Nanobody substitutions against a transposon-transfer assisting protein

The target is a transposon-transfer assisting protein from Bacillota, possibly a single domain of it.

Target sequence: MRFTDDEWMLMMLYSPGTRTGLIAELQTMQKSLTGRDRNLRRWTASLLTKLAEMTDAEYGALDLYPDE

Starting nanobody, numbered sequentially along the chain: QVQLVESGGGLVQAGGSLRLSCAASGRISSVLAFGWFRQAPGKEREIVGAIRWIDDRTYYADSVRGRVTISRDYAQNTVYLQMNSLKPEDTAVYYCAAFLNPDDPDVGPGDSLLYWGQGTQVTVSS

Backbone model:
Amino acid sequence: MRFTDDEWMLMMLYSPGTRTGLIAELQTMQKSLTGRDRNLRRWTASLLTKLAEMTDAEYGALDLYPDE
Amino acid sequence: QVQLVESGGGLVQAGGSLRLSCAASGRISSVLAFGWFRQAPGKEREIVGAIRWIDDRTYYADSVRGRVTISRDYAQNTVYLQMNSLKPEDTAVYYCAAFLNPDDPDVGPGDSLLYWGQGTQVTVSS
């Protein structure tokens, strides 16, 4: 699974540690977004699509904090 | 509402260093993270890096990894971008951004979840 820099950023910023938890957080954000949040709306929608296509195991293998 | 003011941009020779500052004011308690973005002429705005407000965890884009550091000063509500080994391709307008916590009870309908500063120009000459 390939993620854009914006999608990596969102995962790092918003993930509670699980795929399903991140999906829930992004869905909460999506309900709050308005037309004024074009960038965040686009990034969120794209990331949700990719998260739906992967397993929890694949998500768990991601290194969200490579600079640590 | 969050207000962001960038400073520290300017002209610098390749190989040089520059530190950008972002002074934040307003509803800082609702901010989850700050980010630095940049936009070169004719290109889309792109992430440079980000820092989480709670635990100082940082993310850096591959194109700048190893050359930039993001830090913060809690007392001054200020975020910094230290850039080293600058290249002409780093020439861009640099923007500070604030990401709000969508679960914060003070963030309601009609609030934006992403706020931008005005930008500061960085020009790297060869």
């Amino acid at each position: 699974m390939r993620f854009t820099d914006d999608e990596w950023m969102l995962m790092m910023l918003y993930s509670p540690g699980t795929r399903t938890g991140l999906i829930a957080e992004l869905q909460t954000m999506q309900k709050s977004l308005t037309g004024r949040d074009r960038n965040l709306r686009r990034w969120t929608a794209s990331l949700l699509t990719k998260l739906a296509e992967m397993t929890d195991a694949e998500y768990g293998a991601l290194d969200l904090y490579p600079d640590e | 509402q969050v207000q962001l003011v960038e400073s520290g941009g300017g002209l610098v020779q390749a190989g040089g260093s520059l530190r950008l500052s972002c002074a934040a004011s307003g509803r800082i308690s609702s901010v989850l993270a700050f980010g630095w973005f940049r936009q070169a002429p004719g290109k889309e705005r792109e992430i440079v890096g980000a820092i989480r407000w709670i635990d100082d965890r940082t993310y850096y884009a591959d194109s700048v990894r190893g050359r930039v550091t993001i830090s913060r000063d809690y007392a001054q509500n200020t975020v910094y971008l230290q850039m080293n080994s600058l290249k002409p391709e780093d020439t861009a307008v640099y923007y500070c951004a604030a990401f709000l916590n969508p679960d914060d009870p003070d963030v309601g309908p009609g609030d934006s979840l992403l706020y931008w500063g005005q930008g500061t120009q960085v020009t790297v000459s060869s």

All structures and binding effects here are computed, not measured.

1. The first variant combines R52W and L113S. In CDR2, R52 contacts target M12 and L13 and hydrogen-bonds to Y65; in CDR3, L113 rests on target M29 and L33. Modelling suggests much poorer binding, so the start remains the running best. No reliable pose emerges, and either substitution could be responsible.

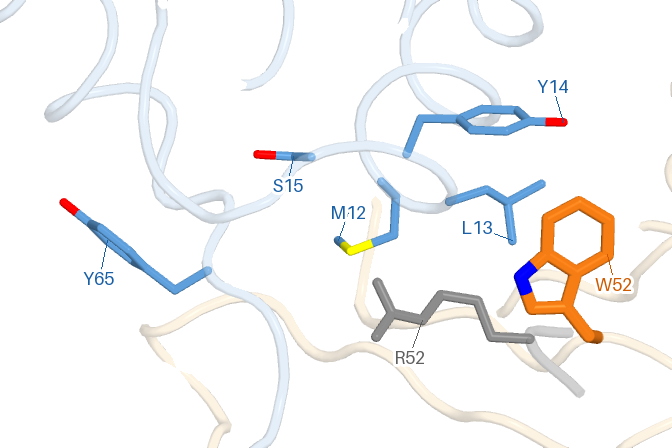
R52W near target M12, L13 and Y65, with the old side chain gray, the new one orange and target residues blue. Each close-up shows one of several predicted models, with close polar atoms joined by dashes; a bond that most other predictions lack is treated as absent in the text.

2. S112I replaces a CDR3 serine that hydrogen-bonds to target D37. The predicted call is enhanced binding, making this the running best. Isoleucine lies against target R36, and binder F99 picks up target L40. The added nonpolar contact probably outweighs the lost hydrogen bond.

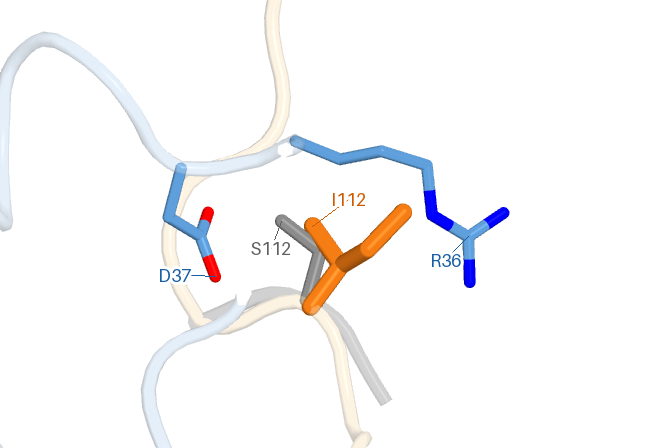
S112I beside target R36 and D37.

3. Y59R and L100P come together. Y59 in CDR2 hydrogen-bonds to target D5 and covers W8, M9 and M12, while L100 in CDR3 only grazes target Y14. On this prediction, binding gets stronger, and both carry forward. R59 keeps the three nonpolar contacts, adds target P66 and hydrogen-bonds to the backbone of D63 and L64. P100 meets target L40 and makes a backbone hydrogen bond to Y14. Arginine's reach and proline's rigidity may both help, but this variant cannot separate them.

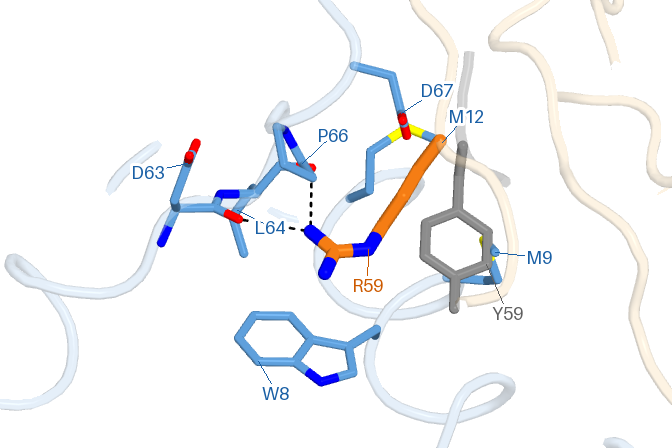
Y59R among target W8, M9, M12, D63, L64 and P66.

4. F99V shrinks the CDR3 ring that sits on target L10, L13 and Y14. The variant is predicted to fall far short of the running best. The model finds no convincing pose, plausibly because valine cannot span this hydrophobic patch.

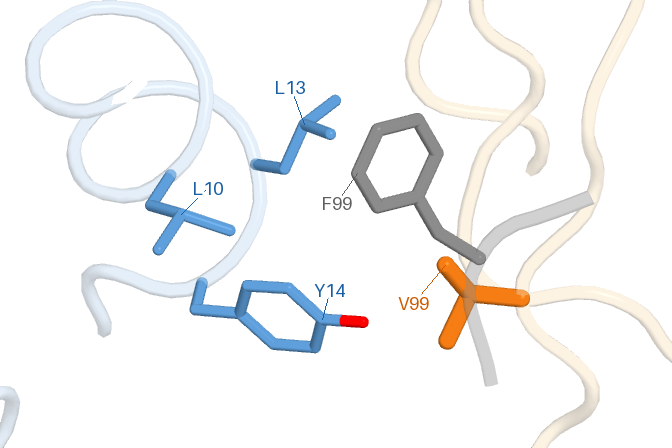
F99V overlaid on the earlier pose, with target L10, L13 and Y14.

5. P109V and I112N both alter CDR3. P109 brushes target K31 and S32; I112 now lies on target S32 and L33, with backbone hydrogen bonds to S32 and T34. Predicted affinity is compromised. Neither new residue holds a steady contact, and binder D111 loses its backbone bond to target S32. The loop seems to loosen, through either substitution or both.

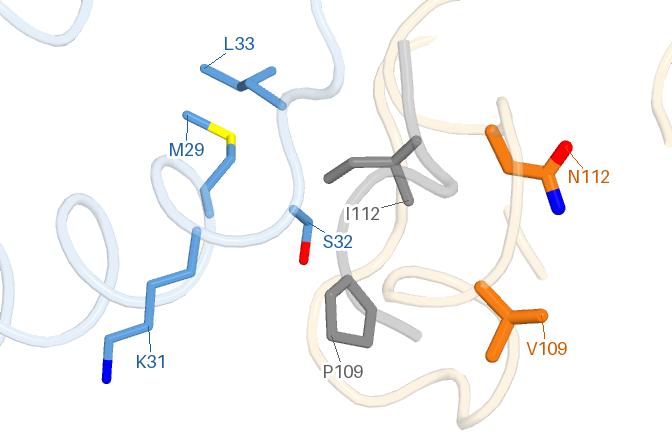
P109V and I112N near target K31, S32 and L33.

6. R59Y restores the tyrosine, alongside P100A. R59 bridges the target's W8/M9/M12 patch and its D63/L64 backbone, and P100 touches target Y14 and L40. The calculation suggests poorer binding. Tyrosine regains target D5 but loses D63, L64 and P66, while alanine keeps the Y14 bond without reaching L40. Either loss could matter.

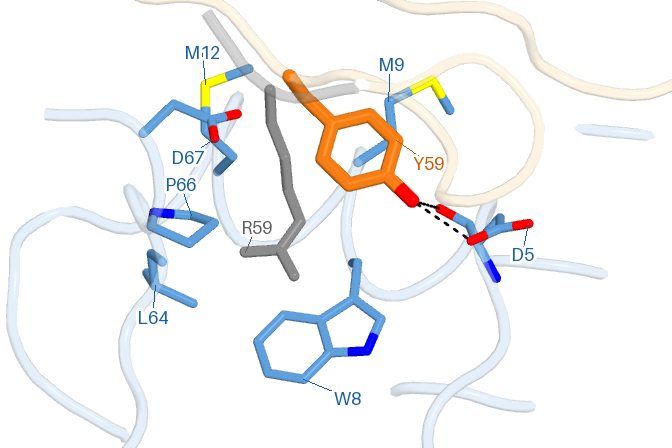
R59Y with target D5, W8, M9, M12, L64 and P66.

7. F99L puts a sizeable aliphatic side chain in place of the ring on target L10, L13 and Y14. The predicted call is sharply reduced binding. The nanobody adopts a different pose, with L99 against target M9 and W43. Hydrophobicity alone appears insufficient, so the ring's size and flat shape probably count.

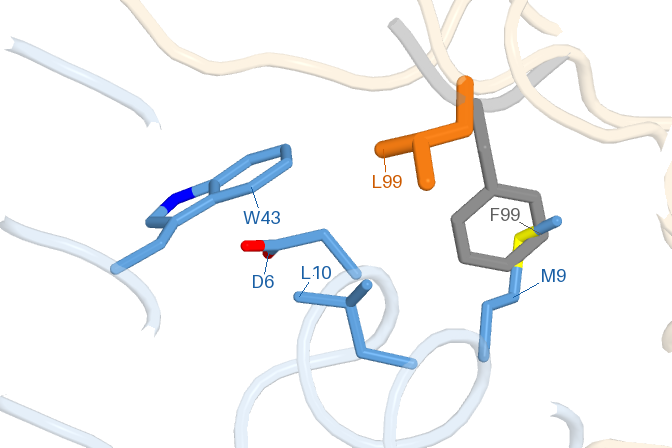
F99L with the two binders overlaid, showing target D6, M9, L10 and W43.

8. R57S removes a CDR2 arginine that leans on target Y65 and forms a salt bridge with E68. On this prediction, binding is about the same, and the running best stands. Serine still touches Y65. The salt bridge seems to add little, perhaps because E68 is the last residue in the chain and may be mobile.

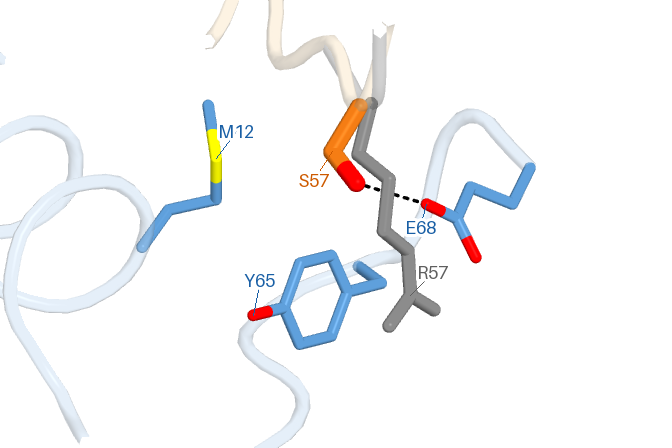
R57S near target M12, Y65 and E68.

9. R59K keeps the charge at the position touching target W8, M9, M12 and P66 and bonding to the D63/L64 backbone. In the model, it badly underperforms the running best. Lysine retains only M12 and P66. The likely lesson is that arginine's longer reach and flat, multi-donor guanidinium group matter more than charge alone.

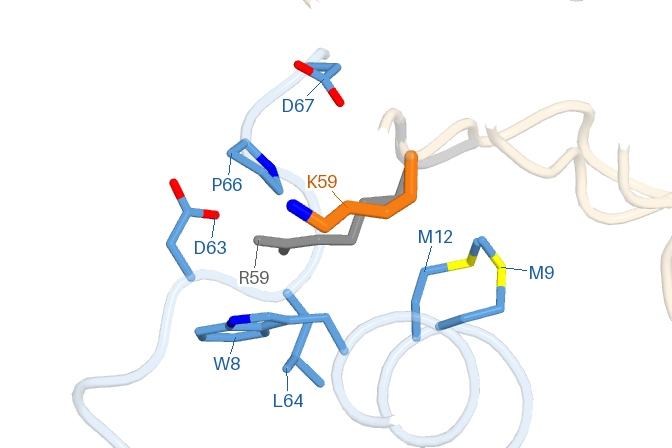
R59K among target W8, M9, M12, D63, L64 and P66.

10. R57L puts a hydrophobe where arginine meets target Y65 and E68. Predicted affinity is essentially unaltered, so R57 stays. Leucine touches target M12, Y65 and E68, while binder R52 loses its bond to Y65. Taken with the serine variant, this suggests a tolerant position.

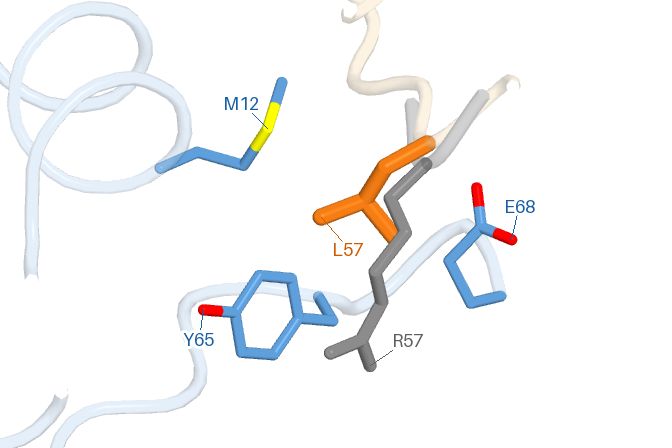
R57L beside target M12, Y65 and E68.

11. R59L swaps in a purely nonpolar side chain where arginine covers target W8, M9, M12 and P66 and bonds to D63 and L64. Modelling suggests poorer binding. Leucine settles on target M9, M12 and L13 but cannot make those hydrogen bonds, and binder Y60 loses its own to target D67. This again points to a role for arginine's polar tip, though the contacts don't establish why leucine fares less badly than lysine.

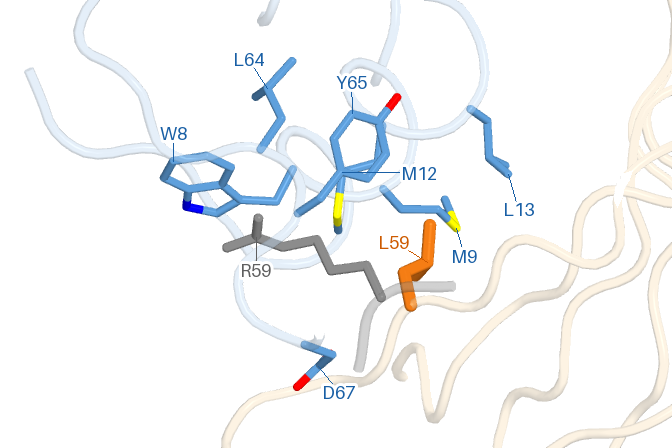
R59L with target W8, M9, M12, L13 and L64.

12. A33F enlarges a CDR1 alanine that sits against target L13. The predicted call is greatly reduced binding. No dependable pose is found, and I would guess there is too little room for a ring.

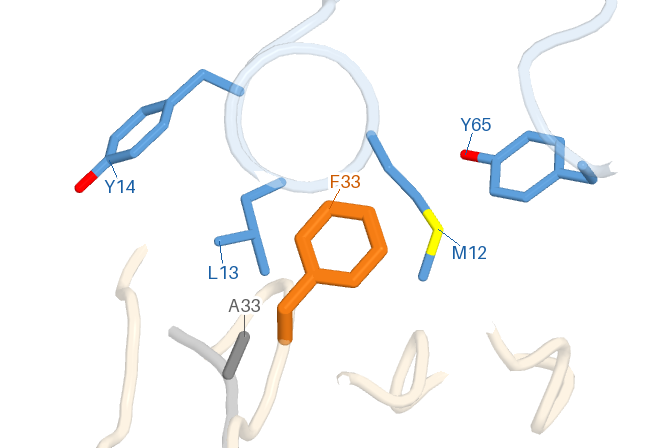
A33F near target M12, L13, Y14 and Y65.

13. R52V, on its own, shortens the arginine that lies across target M12 and L13 and hydrogen-bonds to Y65. On this prediction, binding becomes far weaker. The complex has no trustworthy pose. As with the tryptophan-containing variant, losing a long, flexible side chain with a polar tip is a plausible cause.

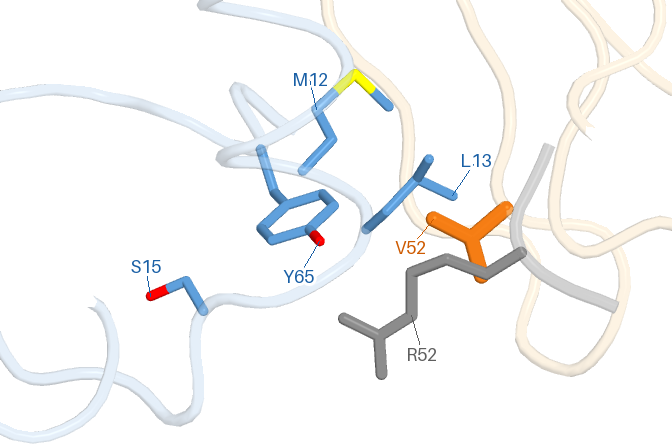
R52V beside target M12, L13 and Y65.

14. F99S puts a small polar residue in place of the ring contacting target L10, L13 and Y14. Its computed standing is far below the running best. Serine touches L13 and hydrogen-bonds to its backbone, but the pose shifts and binder L32 loses target L13 and Y14. Together with valine and leucine, this suggests that the ring anchors the nanobody's orientation.

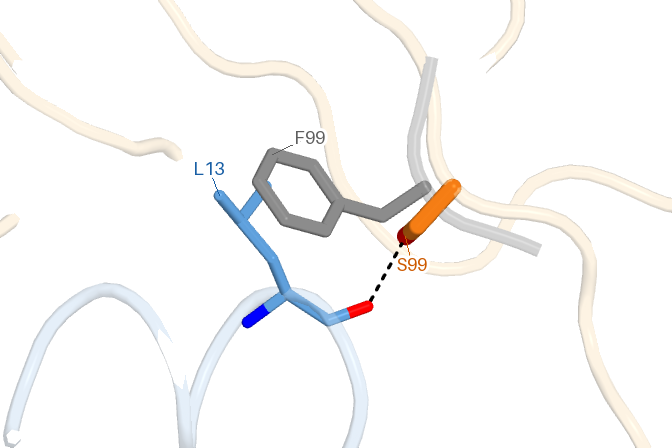
F99S with the two binders overlaid, showing target L13.

15. D103S replaces a CDR3 aspartate lying close to target E25. Predicted affinity is improved, and this becomes the running best. Serine hydrogen-bonds to E25, and binder G110 gains a backbone bond with target K31. Trading repulsion between two acids for a hydrogen bond is the likely benefit.

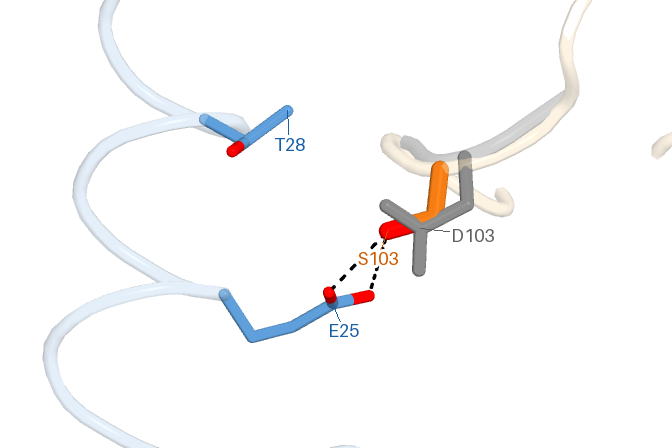
D103S beside target E25 and T28.

16. I51T changes a CDR2 residue in only marginal contact with target L13. The calculation suggests roughly unchanged binding, so I51 stays. Threonine is just as peripheral, which probably explains the tolerance, although binder R52 loses its bond to target Y65.

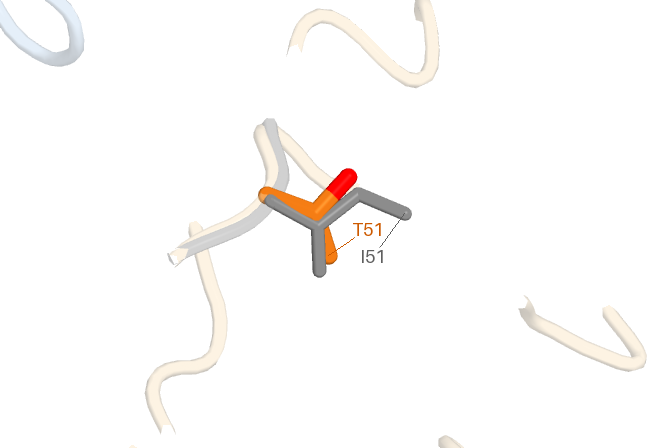
I51T, with no target residue close enough to be drawn.

17. A33F returns, now with S103 present, again replacing the alanine against target L13. The predicted call is much weaker binding. This time a pose forms and F33 touches L13, but binder A50 loses target L13 and binder R52 loses its packing on target M12. The ring apparently crowds out its neighbors.

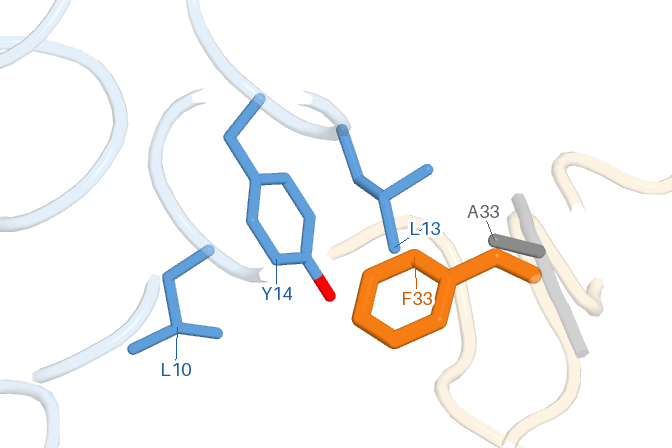
A33F with target L10, L13 and Y14.

The overall best is variant 15, carrying Y59R, L100P, D103S and S112I. It is predicted to bind far better than the start, with a confidently modelled interface.

Final sequence: QVQLVESGGGLVQAGGSLRLSCAASGRISSVLAFGWFRQAPGKEREIVGAIRWIDDRTRYADSVRGRVTISRDYAQNTVYLQMNSLKPEDTAVYYCAAFPNPSDPDVGPGDILLYWGQGTQVTVSS

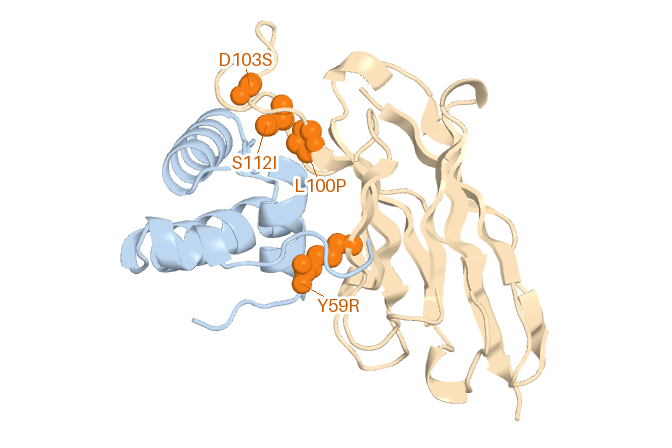
The final complex, with the target pale blue, the binder pale orange and side chains that differ from the start as orange spheres.

The predictions favor close coverage of the target's hydrophobic stretch from W8 to Y14. That means phenylalanine at binder 99 against target L10, L13 and Y14, a small residue at binder 33 against target L13, and arginines at binder 52 and 59. Both arginines lie across nonpolar surface and hydrogen-bond to the target's D63–Y65 loop.

In CDR3, they favor a neutral hydrogen-bonding residue at 103, facing target E25, and isoleucine at 112, near target S32 and L33. Proline at 100 fits against target Y14 and L40, though its contribution is never isolated. Binder positions 51 and 57 tolerate the substitutions tried.

The models argue against bulk at binder 33, a smaller nonaromatic residue at 99, an acid facing target E25, and replacing R52 or R59, even with lysine in the case of R59.